# Fitting a nanobody to the helical face of an antitoxin

The site on this addiction module antitoxin from Campylobacterales mixes aromatic and aliphatic side chains with lysines and acids, mostly on helices. A binder has to cover nonpolar surface without stranding the neighboring polar groups away from water.

Target sequence, possibly one domain of the protein: MLDIYYENSFKADYKKLVKQGFDIDLLSTAIEYLINKIELPKKYKNHSLTGSFKGYFDCHLKPDCVLIYKIENNTLYLVRIGSHSNLFKSYK

Starting nanobody (VHH): QLQLVESGGGLVQAGGSMRLSCAASGSISVSNMGWHRQAPGKQRELVAAIKLFETNYDDSVKGRFTISRDNTKNTVYLQMNSLKVEDTAVYYCARRTSGSSGSYYWGQGTQVTVSS

Predicted structure:
């Protein structure tokens, strides 16, 4: 089972989504697969990112909500969560 | 269907300590879990909650109570220190399902009685 690390950027994104009424069970389900090293079902459209985001992954919790994460040294790093366009704008 | 079973309640002297346990029938490792309490004739009130990376406490228990989670045992704990007579209540474990209007799965409750 992986350890979990919540990056400050993720914590900020998460608080915003919860305030907007986001269903945190969608996030919890995905994290459960990831910490147990179980392949995410195809509906998540999980894929590795390229370029400056090499080593990171993108998975879709729902059509307009993605989770950006990284796995390194037996640790799941939760990096960002939110809409795809806003996350990449905010990541700068 | 998720089931929650509380244990560890009982009689304790004021100033004492007690730990409540809540065993879940399924995984709770990243669930929004909480402890509520209900004194006779009063409404059930939130005491402590644990989310992914955050804990939250009612002001009346801050610094005295600690919520924690053991994911390997699917168990949530409430460590209660410096107990007061006004902490006397039935303590319920709960899982909040989702969103700002989410519903709860409740345990059966465990009685905590604090004597002077």
């Amino acid at each position: 089972m992986l350890d979990i690390y919540y990056e400050n950027s993720f914590k900020a994104d998460y608080k915003k989504l919860v305030k907007q009424g986001f269903d945190i069970d969608l996030l919890s389900t995905a994290i459960e697969y990831l910490i147990n090293k179980i392949e995410l079902p195809k509906k998540y459209k999980n894929h590795s990112l390229t370029g400056s985001f090499k080593g990171y992954f993108d998975c879709h919790l729902k059509p307009d909500c993605v989770l950006i994460y990284k796995i390194e040294n037996n640790t799941l790093y939760l990096v960002r969560i939110g809409s795809h366009s806003n996350l990449f704008k905010s990541y700068k | 269907q998720l089931q929650l079973v509380e244990s560890g309640g009982g009689l304790v002297q004021a100033g004492g300590s007690m730990r409540l346990s809540c065993a879940a029938s399924g995984s709770i490792s990243v669930s929004n879990m909480g402890w509520h309490r209900q004194a006779p004739g009063k409404q059930r009130e939130l005491v402590a909650a644990i989310k992914l990376f955050e804990t939250n406490y009612d002001d009346s228990v801050k610094g005295r109570f600690t919520i924690s989670r053991d994911n390997t045992k699917n168990t949530v704990y409430l460590q209660m220190n410096s107990l007061k007579v006004e902490d006397t209540a039935v303590y319920y474990c709960a899982r909040r399902t989702s969103g700002s209007s989410g519903s709860y799965y409740w345990g059966q409750g465990t009685q905590v009685t604090v004597s002077s």

All structures and changes in binding described here are computed, not measured. Residues are numbered sequentially along each chain, not by an antibody scheme. Mutations are always in the nanobody's binding loops (CDRs), and each trial is compared with the current lead, the best design so far.

## The CDR2 loop and its neighbors

Problem 1. What do S27Y in CDR1 and F53W in CDR2 do to the starting design?

Solution. Predicted binding is essentially unchanged, and neither mutation is kept. Both add aromatic surface, but the nanobody has no reliable placement on the target before or after, so there are no contacts to interpret.

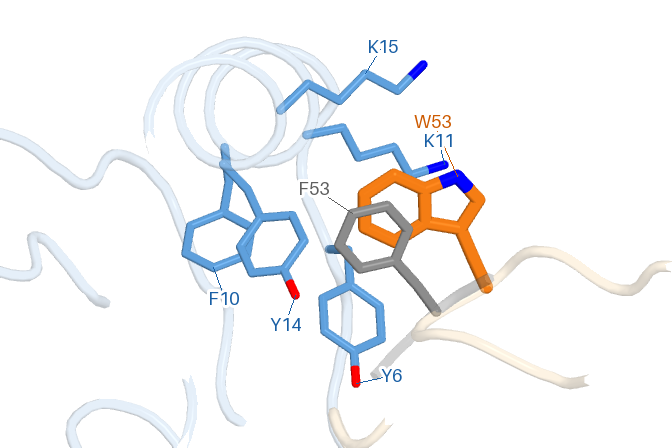
F53W is shown with target Tyr6, Phe10, Lys11, Tyr14 and Lys15, with the old side chain gray, the new one orange and the target's residues blue. Throughout, dashed lines are the polar contacts of just the one model drawn; the discussion ignores those that don't recur across predictions.

Problem 2. How does L52I in CDR2 fare alongside R95H in CDR3?

Solution. The pair is predicted to weaken binding and is dropped. One mutation moves a side-chain branch and the other largely removes a positive charge. With neither design convincingly docked, the cause is unclear.

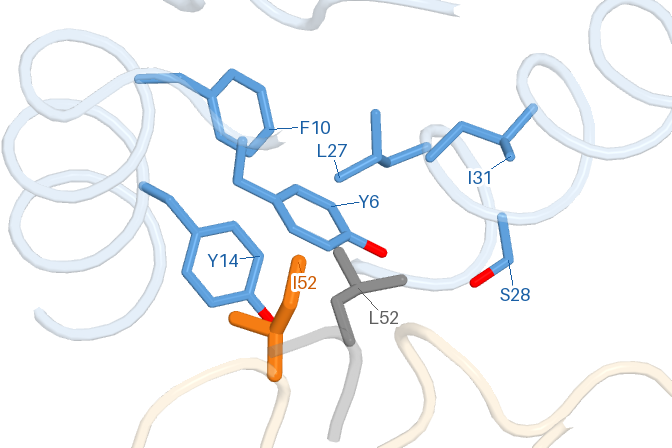
L52I is shown near target Tyr6, Tyr14, Leu27 and Ile31.

Problem 3. What does F53W do alone?

Solution. It is computed to be neutral, so the starting design remains the current lead. The model does now place Trp53 against target Tyr6, Phe10, Lys11 and Tyr14, plausible company for a ring, but those contacts bring no net gain.

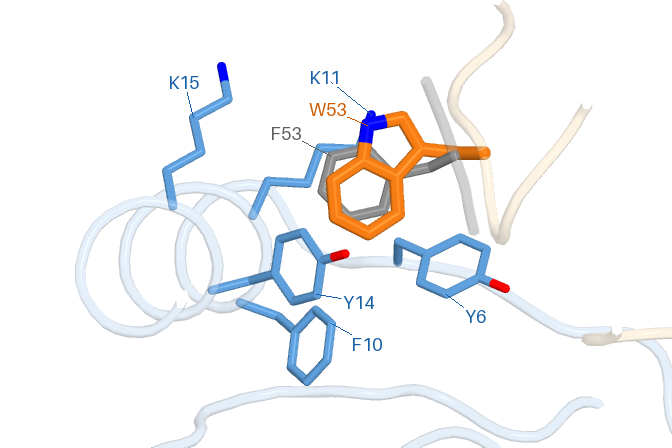
F53W is shown beside target Tyr6, Phe10, Lys11 and Tyr14.

Problem 4. What follows from L52F?

Solution. This mutation is predicted to boost binding and is carried forward. Where the leucine design had no settled position, Phe52 lies against target Tyr6, Tyr14, Leu27, Ser28 and Ile31. Its broad ring probably spans this mostly hydrophobic patch better than leucine can.

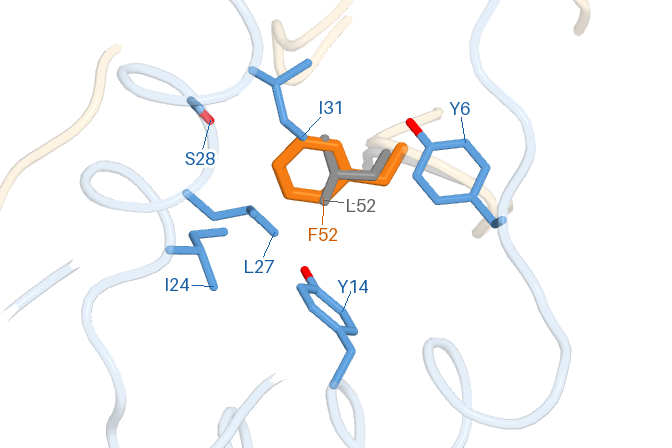
L52F is shown among target Tyr6, Tyr14, Leu27, Ser28 and Ile31.

## CDR1 and the flanks of CDR2

Problem 5. How does V30T in CDR1 affect the design?

Solution. Predicted binding stays about level, and valine is retained. Both side chains rest on target Ser28 and Ile31. Threonine, similar in shape to valine, gains a hydrogen bond to target Glu32 while a backbone hydrogen bond to Ser28 disappears, which may be an even trade.

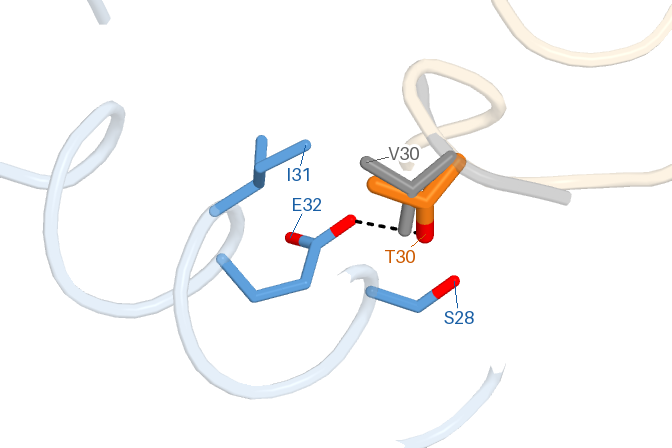
V30T is shown with target Ser28, Ile31 and Glu32.

Problem 6. What happens with S29F, one position earlier?

Solution. It is predicted to diminish binding and is set aside. Ser29 only grazes target Met1, Ile4 and Ile35, and with phenylalanine the docking becomes uncertain. Although these neighbors are nonpolar, there may be too little room for a ring.

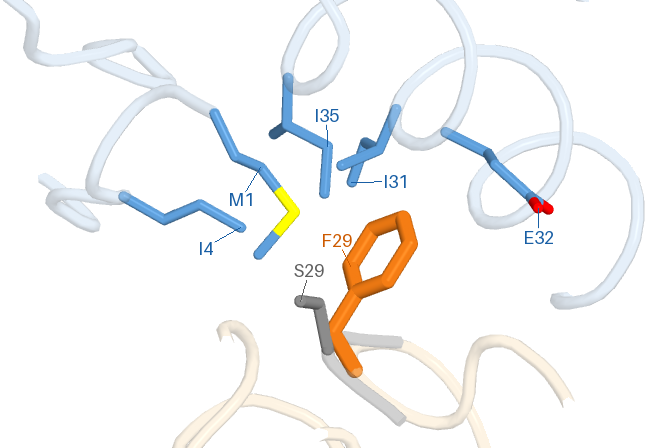
S29F is shown near target Met1, Ile4 and Ile35.

Problem 7. What is the effect of V30Q?

Solution. The mutation is computed to be highly unfavorable and is dropped. Val30 sits against target Ser28 and Ile31, whereas the glutamine design has no dependable placement. A longer, flexible amide probably fits poorly where a compact branched side chain lies.

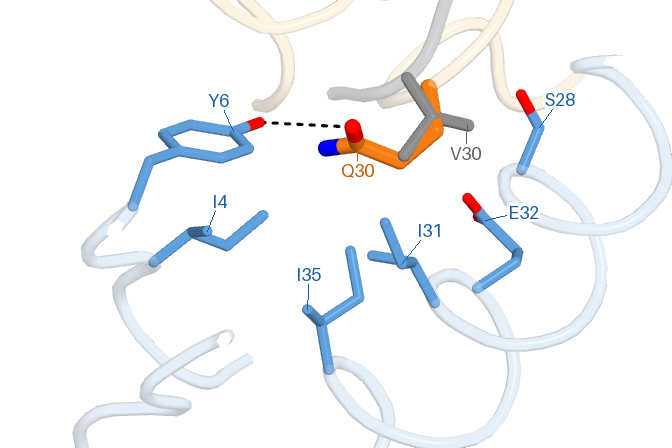
V30Q is shown beside target Ser28, Ile31, Glu32 and Ile35.

Problem 8. How does the design respond to K51Q in CDR2?

Solution. K51Q is predicted to strengthen binding and joins the current lead. Lys51 leans on target Ile24 and hydrogen-bonds to Ser28, while Gln51 merely brushes both, so the contacts do not explain the gain. One possibility is that a neutral side chain is cheaper to withdraw from water.

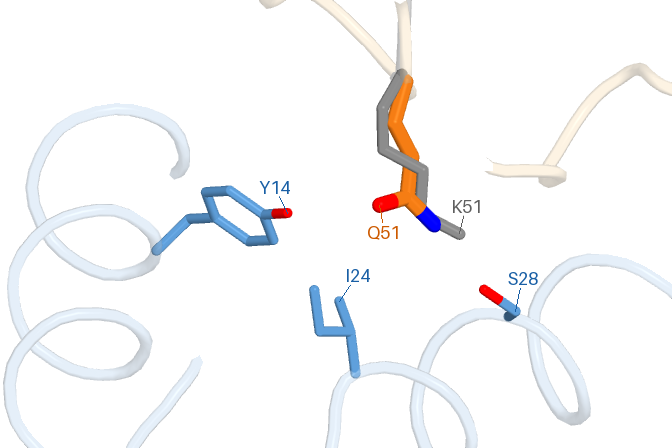
K51Q is shown with target Tyr14, Ile24 and Ser28.

Problem 9. What do Q51L and E54Y, both in CDR2, do together?

Solution. They are predicted to weaken binding sharply, and neither is kept. In the current lead, Gln51 skims target Ile24 and Ser28, and Glu54 rests on target Tyr14. The more hydrophobic pair leaves the complex poorly defined, and either mutation could be responsible.

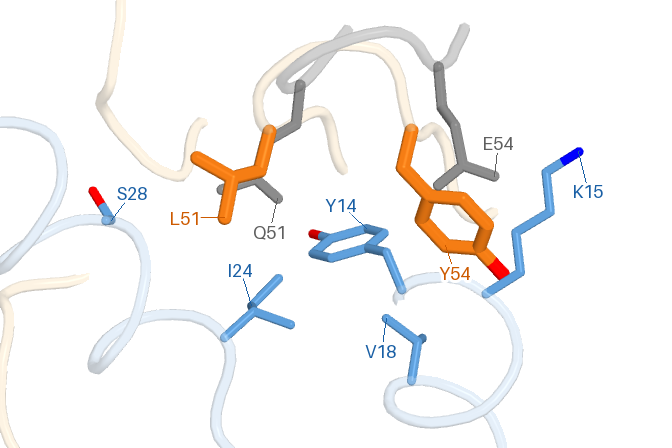
Q51L and E54Y are shown near target Tyr14, Lys15, Val18, Ile24 and Ser28.

Problem 10. What about V30H with Q51F?

Solution. This combination is computed to be strongly unfavorable and is discarded. Val30's packing on target Ser28 and Ile31, and Gln51's light contacts, give way to an uncertain arrangement. Two rings near target Ser28 may crowd the interface, though their effects cannot be separated.

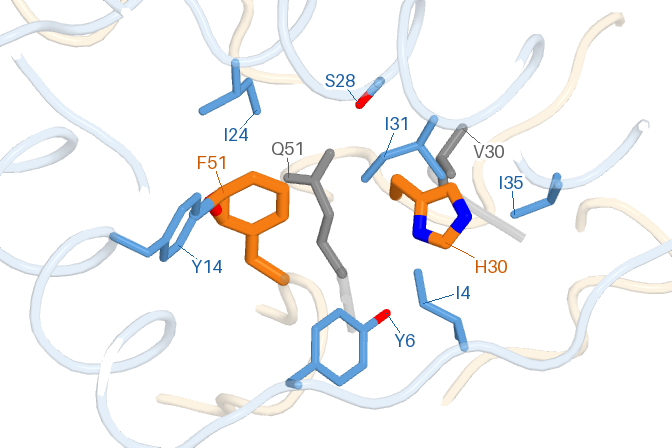
V30H and Q51F are shown with target Tyr6, Tyr14, Ile24, Ser28 and Ile31.

Problem 11. What does S29A do in CDR1?

Solution. It is predicted to boost binding and is adopted. Serine and alanine both make only glancing contact with target Met1 and Ile35, so the contacts offer no explanation. Given the S29F result, staying small while shedding a hydroxyl may suit this nonpolar edge.

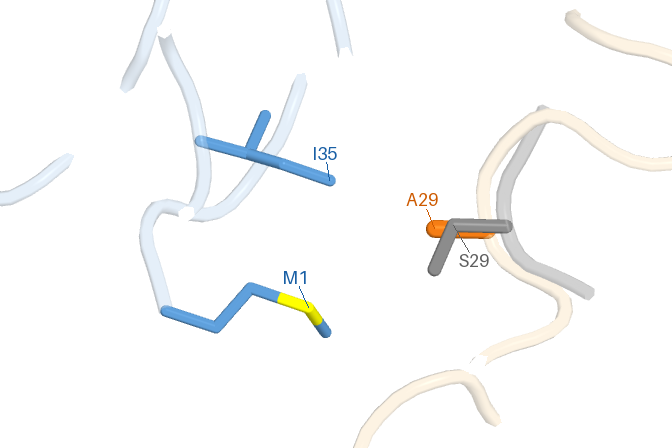
S29A is shown beside target Met1 and Ile35.

## CDR2 and the target's aromatic patch

Problem 12. What happens when F52L restores the original leucine?

Solution. The reversal is predicted to diminish binding, so Phe52 stays. Leucine keeps contact with target Tyr6 and Tyr14 but loses Leu27, Ser28 and Ile31. This supports the idea that phenylalanine bridges the two sides of the patch.

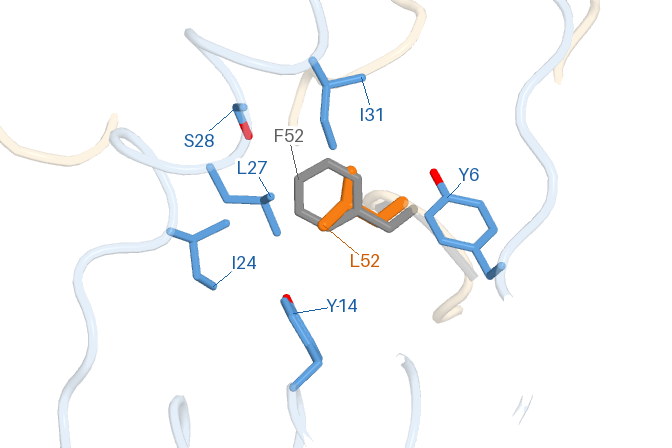
F52L is shown among target Tyr6, Tyr14, Leu27, Ser28 and Ile31.

Problem 13. How does F53E fare?

Solution. It is computed to be unfavorable and is not kept. Phe53 lies against target Tyr6, Phe10, Lys11, Tyr14 and Lys15. With Glu53, the nanobody docks differently and forms a salt bridge to target Lys11. That charge pair apparently cannot replace a ring's packing against aromatic groups and lysine methylenes.

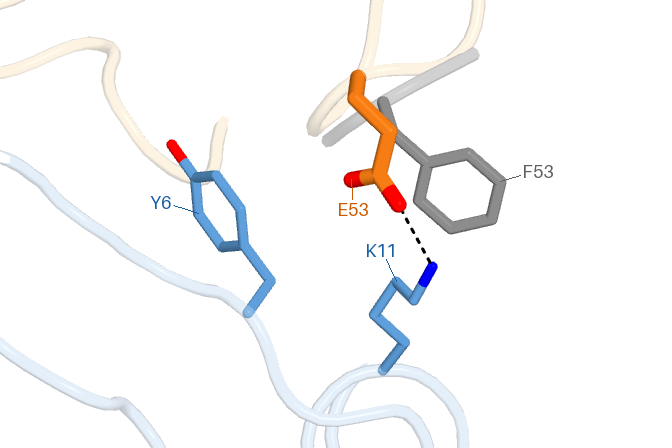
F53E is shown with target Tyr6 and Lys11, with the old binder overlaid on the new pose.

Problem 14. What is the effect of F52Q?

Solution. Glutamine is predicted to weaken binding greatly and is rejected. The ring reaching from target Tyr6 and Tyr14 to Leu27 and Ile31 is gone, and no reliable docking remains. Leucine costs less, which suggests that nonpolar character matters here as well as size.

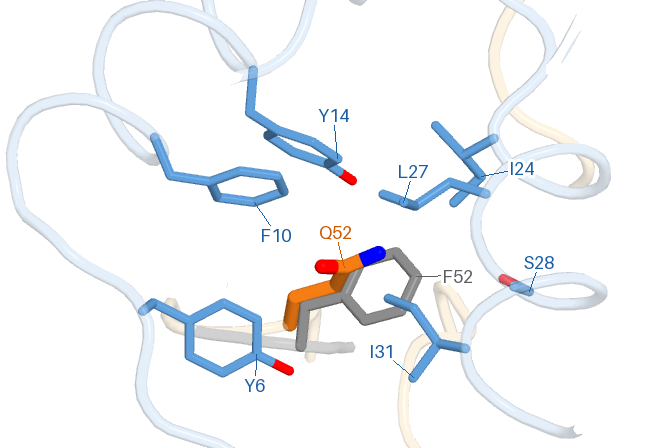
F52Q is shown near target Tyr6, Tyr14, Leu27 and Ile31.

Problem 15. What comes of pairing F53I with S98I in CDR3?

Solution. The pair is predicted to diminish binding severely and is dropped. Beforehand, Phe53 covers the target's aromatic patch and Ser98 just reaches target Asp25; afterward, the nanobody's position is unresolved. Losing the ring or placing a hydrocarbon beside an acid could each contribute.

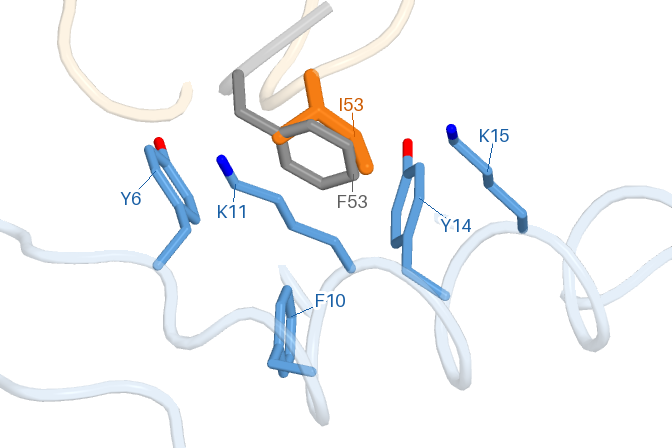
F53I is shown with target Tyr6, Phe10, Lys11, Tyr14 and Lys15.

Problem 16. What if Q51K and F52L are made together?

Solution. The double reversal is computed to be very unfavorable, and the current lead stands. Leu52 again reaches only target Tyr6 and Tyr14, while Lys51 contacts target Ile24 and forms a salt bridge with Asp25. The loss exceeds that of F52L alone, so lysine appears to carry a cost despite its added contacts.

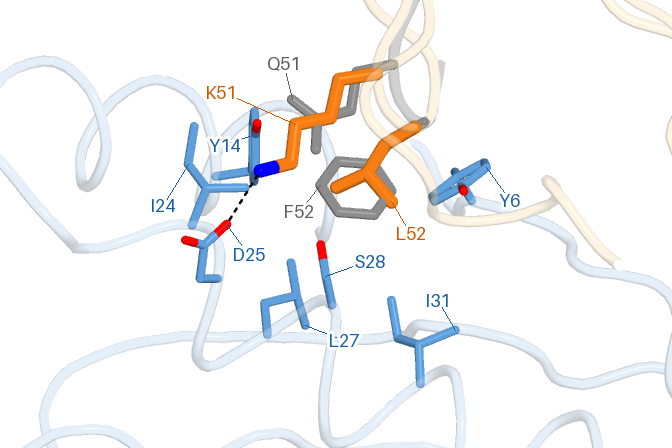
Q51K and F52L are shown with target Tyr6, Tyr14, Ile24, Asp25 and Ile31.

## The target's acidic helix and adjoining surface

Problem 17. How does V30T fare alongside S98R?

Solution. Together they are predicted to strengthen binding, and both enter the current lead. Thr30 preserves the packing on target Ser28 and Ile31 and adds a hydrogen bond to Glu32. Where Ser98 hardly met target Asp25, Arg98 lies against it, hydrogen-bonds to target Thr29 and forms a salt bridge with Glu32. A long cationic side chain suits this acidic stretch, and V30T was neutral in an earlier design. However, S98R is never tested alone, so the gain belongs to the pair.

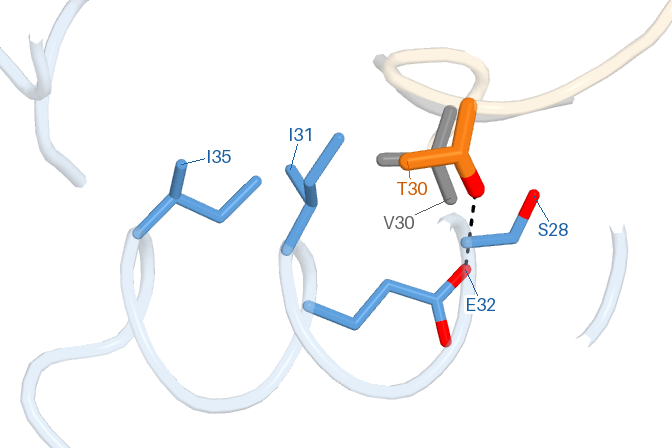
V30T is shown near target Ser28, Ile31, Glu32 and Ile35.

Problem 18. What does F53T do in CDR2?

Solution. It is predicted to weaken binding substantially, so Phe53 remains. Threonine retains only target Tyr6 from the ring's partners. The nanobody shifts and its Arg69 gains a hydrogen bond to that tyrosine, apparently too little to offset the lost packing.

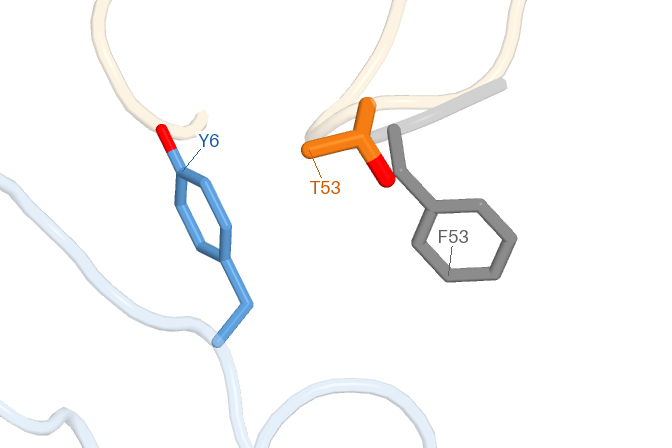
F53T is shown beside target Tyr6, with the old binder overlaid on the new pose.

Problem 19. What follows from T30R in CDR1?

Solution. The mutation is computed to be highly unfavorable and is not kept. Thr30 fits against target Ser28 and Ile31 and hydrogen-bonds to Glu32, while the arginine design cannot be placed with confidence. As with glutamine, length is the likely obstacle, even with an acid nearby.

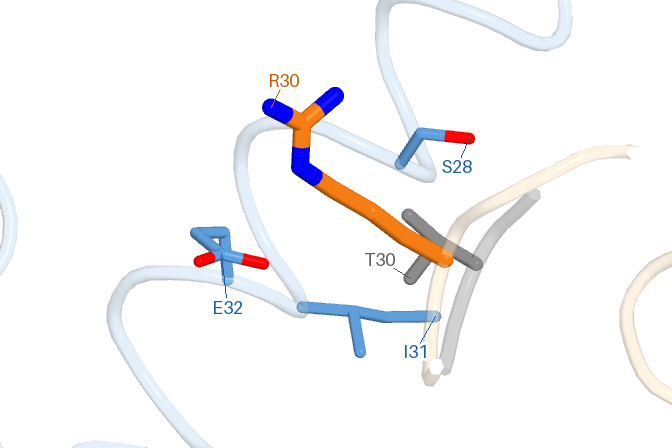
T30R is shown with target Ser28, Ile31 and Glu32.

## The whole interface

The best design comes from trial 17 and carries S29A, V30T, K51Q, L52F and S98R. Together these mutations are predicted to strengthen binding greatly over the start, and the interface is modelled with confidence.

Final nanobody: QLQLVESGGGLVQAGGSMRLSCAASGSIATSNMGWHRQAPGKQRELVAAIQFFETNYDDSVKGRFTISRDNTKNTVYLQMNSLKVEDTAVYYCARRTRGSSGSYYWGQGTQVTVSS

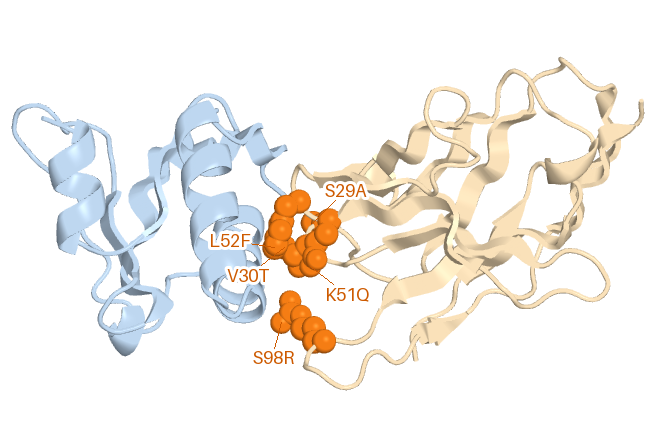
The final complex is shown with the target pale blue, the binder pale orange and the side chains that differ from the start as orange spheres.

The predictions favor two adjacent aromatic rings in the binder's CDR2. Phe52 bridges from target Tyr6 and Tyr14 to Ile24, Leu27, Ser28 and Ile31, while Phe53 covers target Tyr6, Phe10, Lys11, Tyr14 and Lys15. Beside them, binder Glu54 rests on target Tyr14.

Around this core, they favor alanine at binder position 29, a compact branched residue such as valine or threonine at 30, and glutamine over lysine at 51. Along the acidic helix, they favor binder Thr30 and Arg98 together, both reaching target Glu32, with the backbone of binder Gly99 hydrogen-bonding to target Asp25.

They disfavor smaller or polar replacements for the rings at 52 and 53, and long or bulky side chains at 29 and 30. They also disfavor giving up ring packing for a salt bridge or hydrogen bond, so polar contacts are best added where the aromatic core stays intact.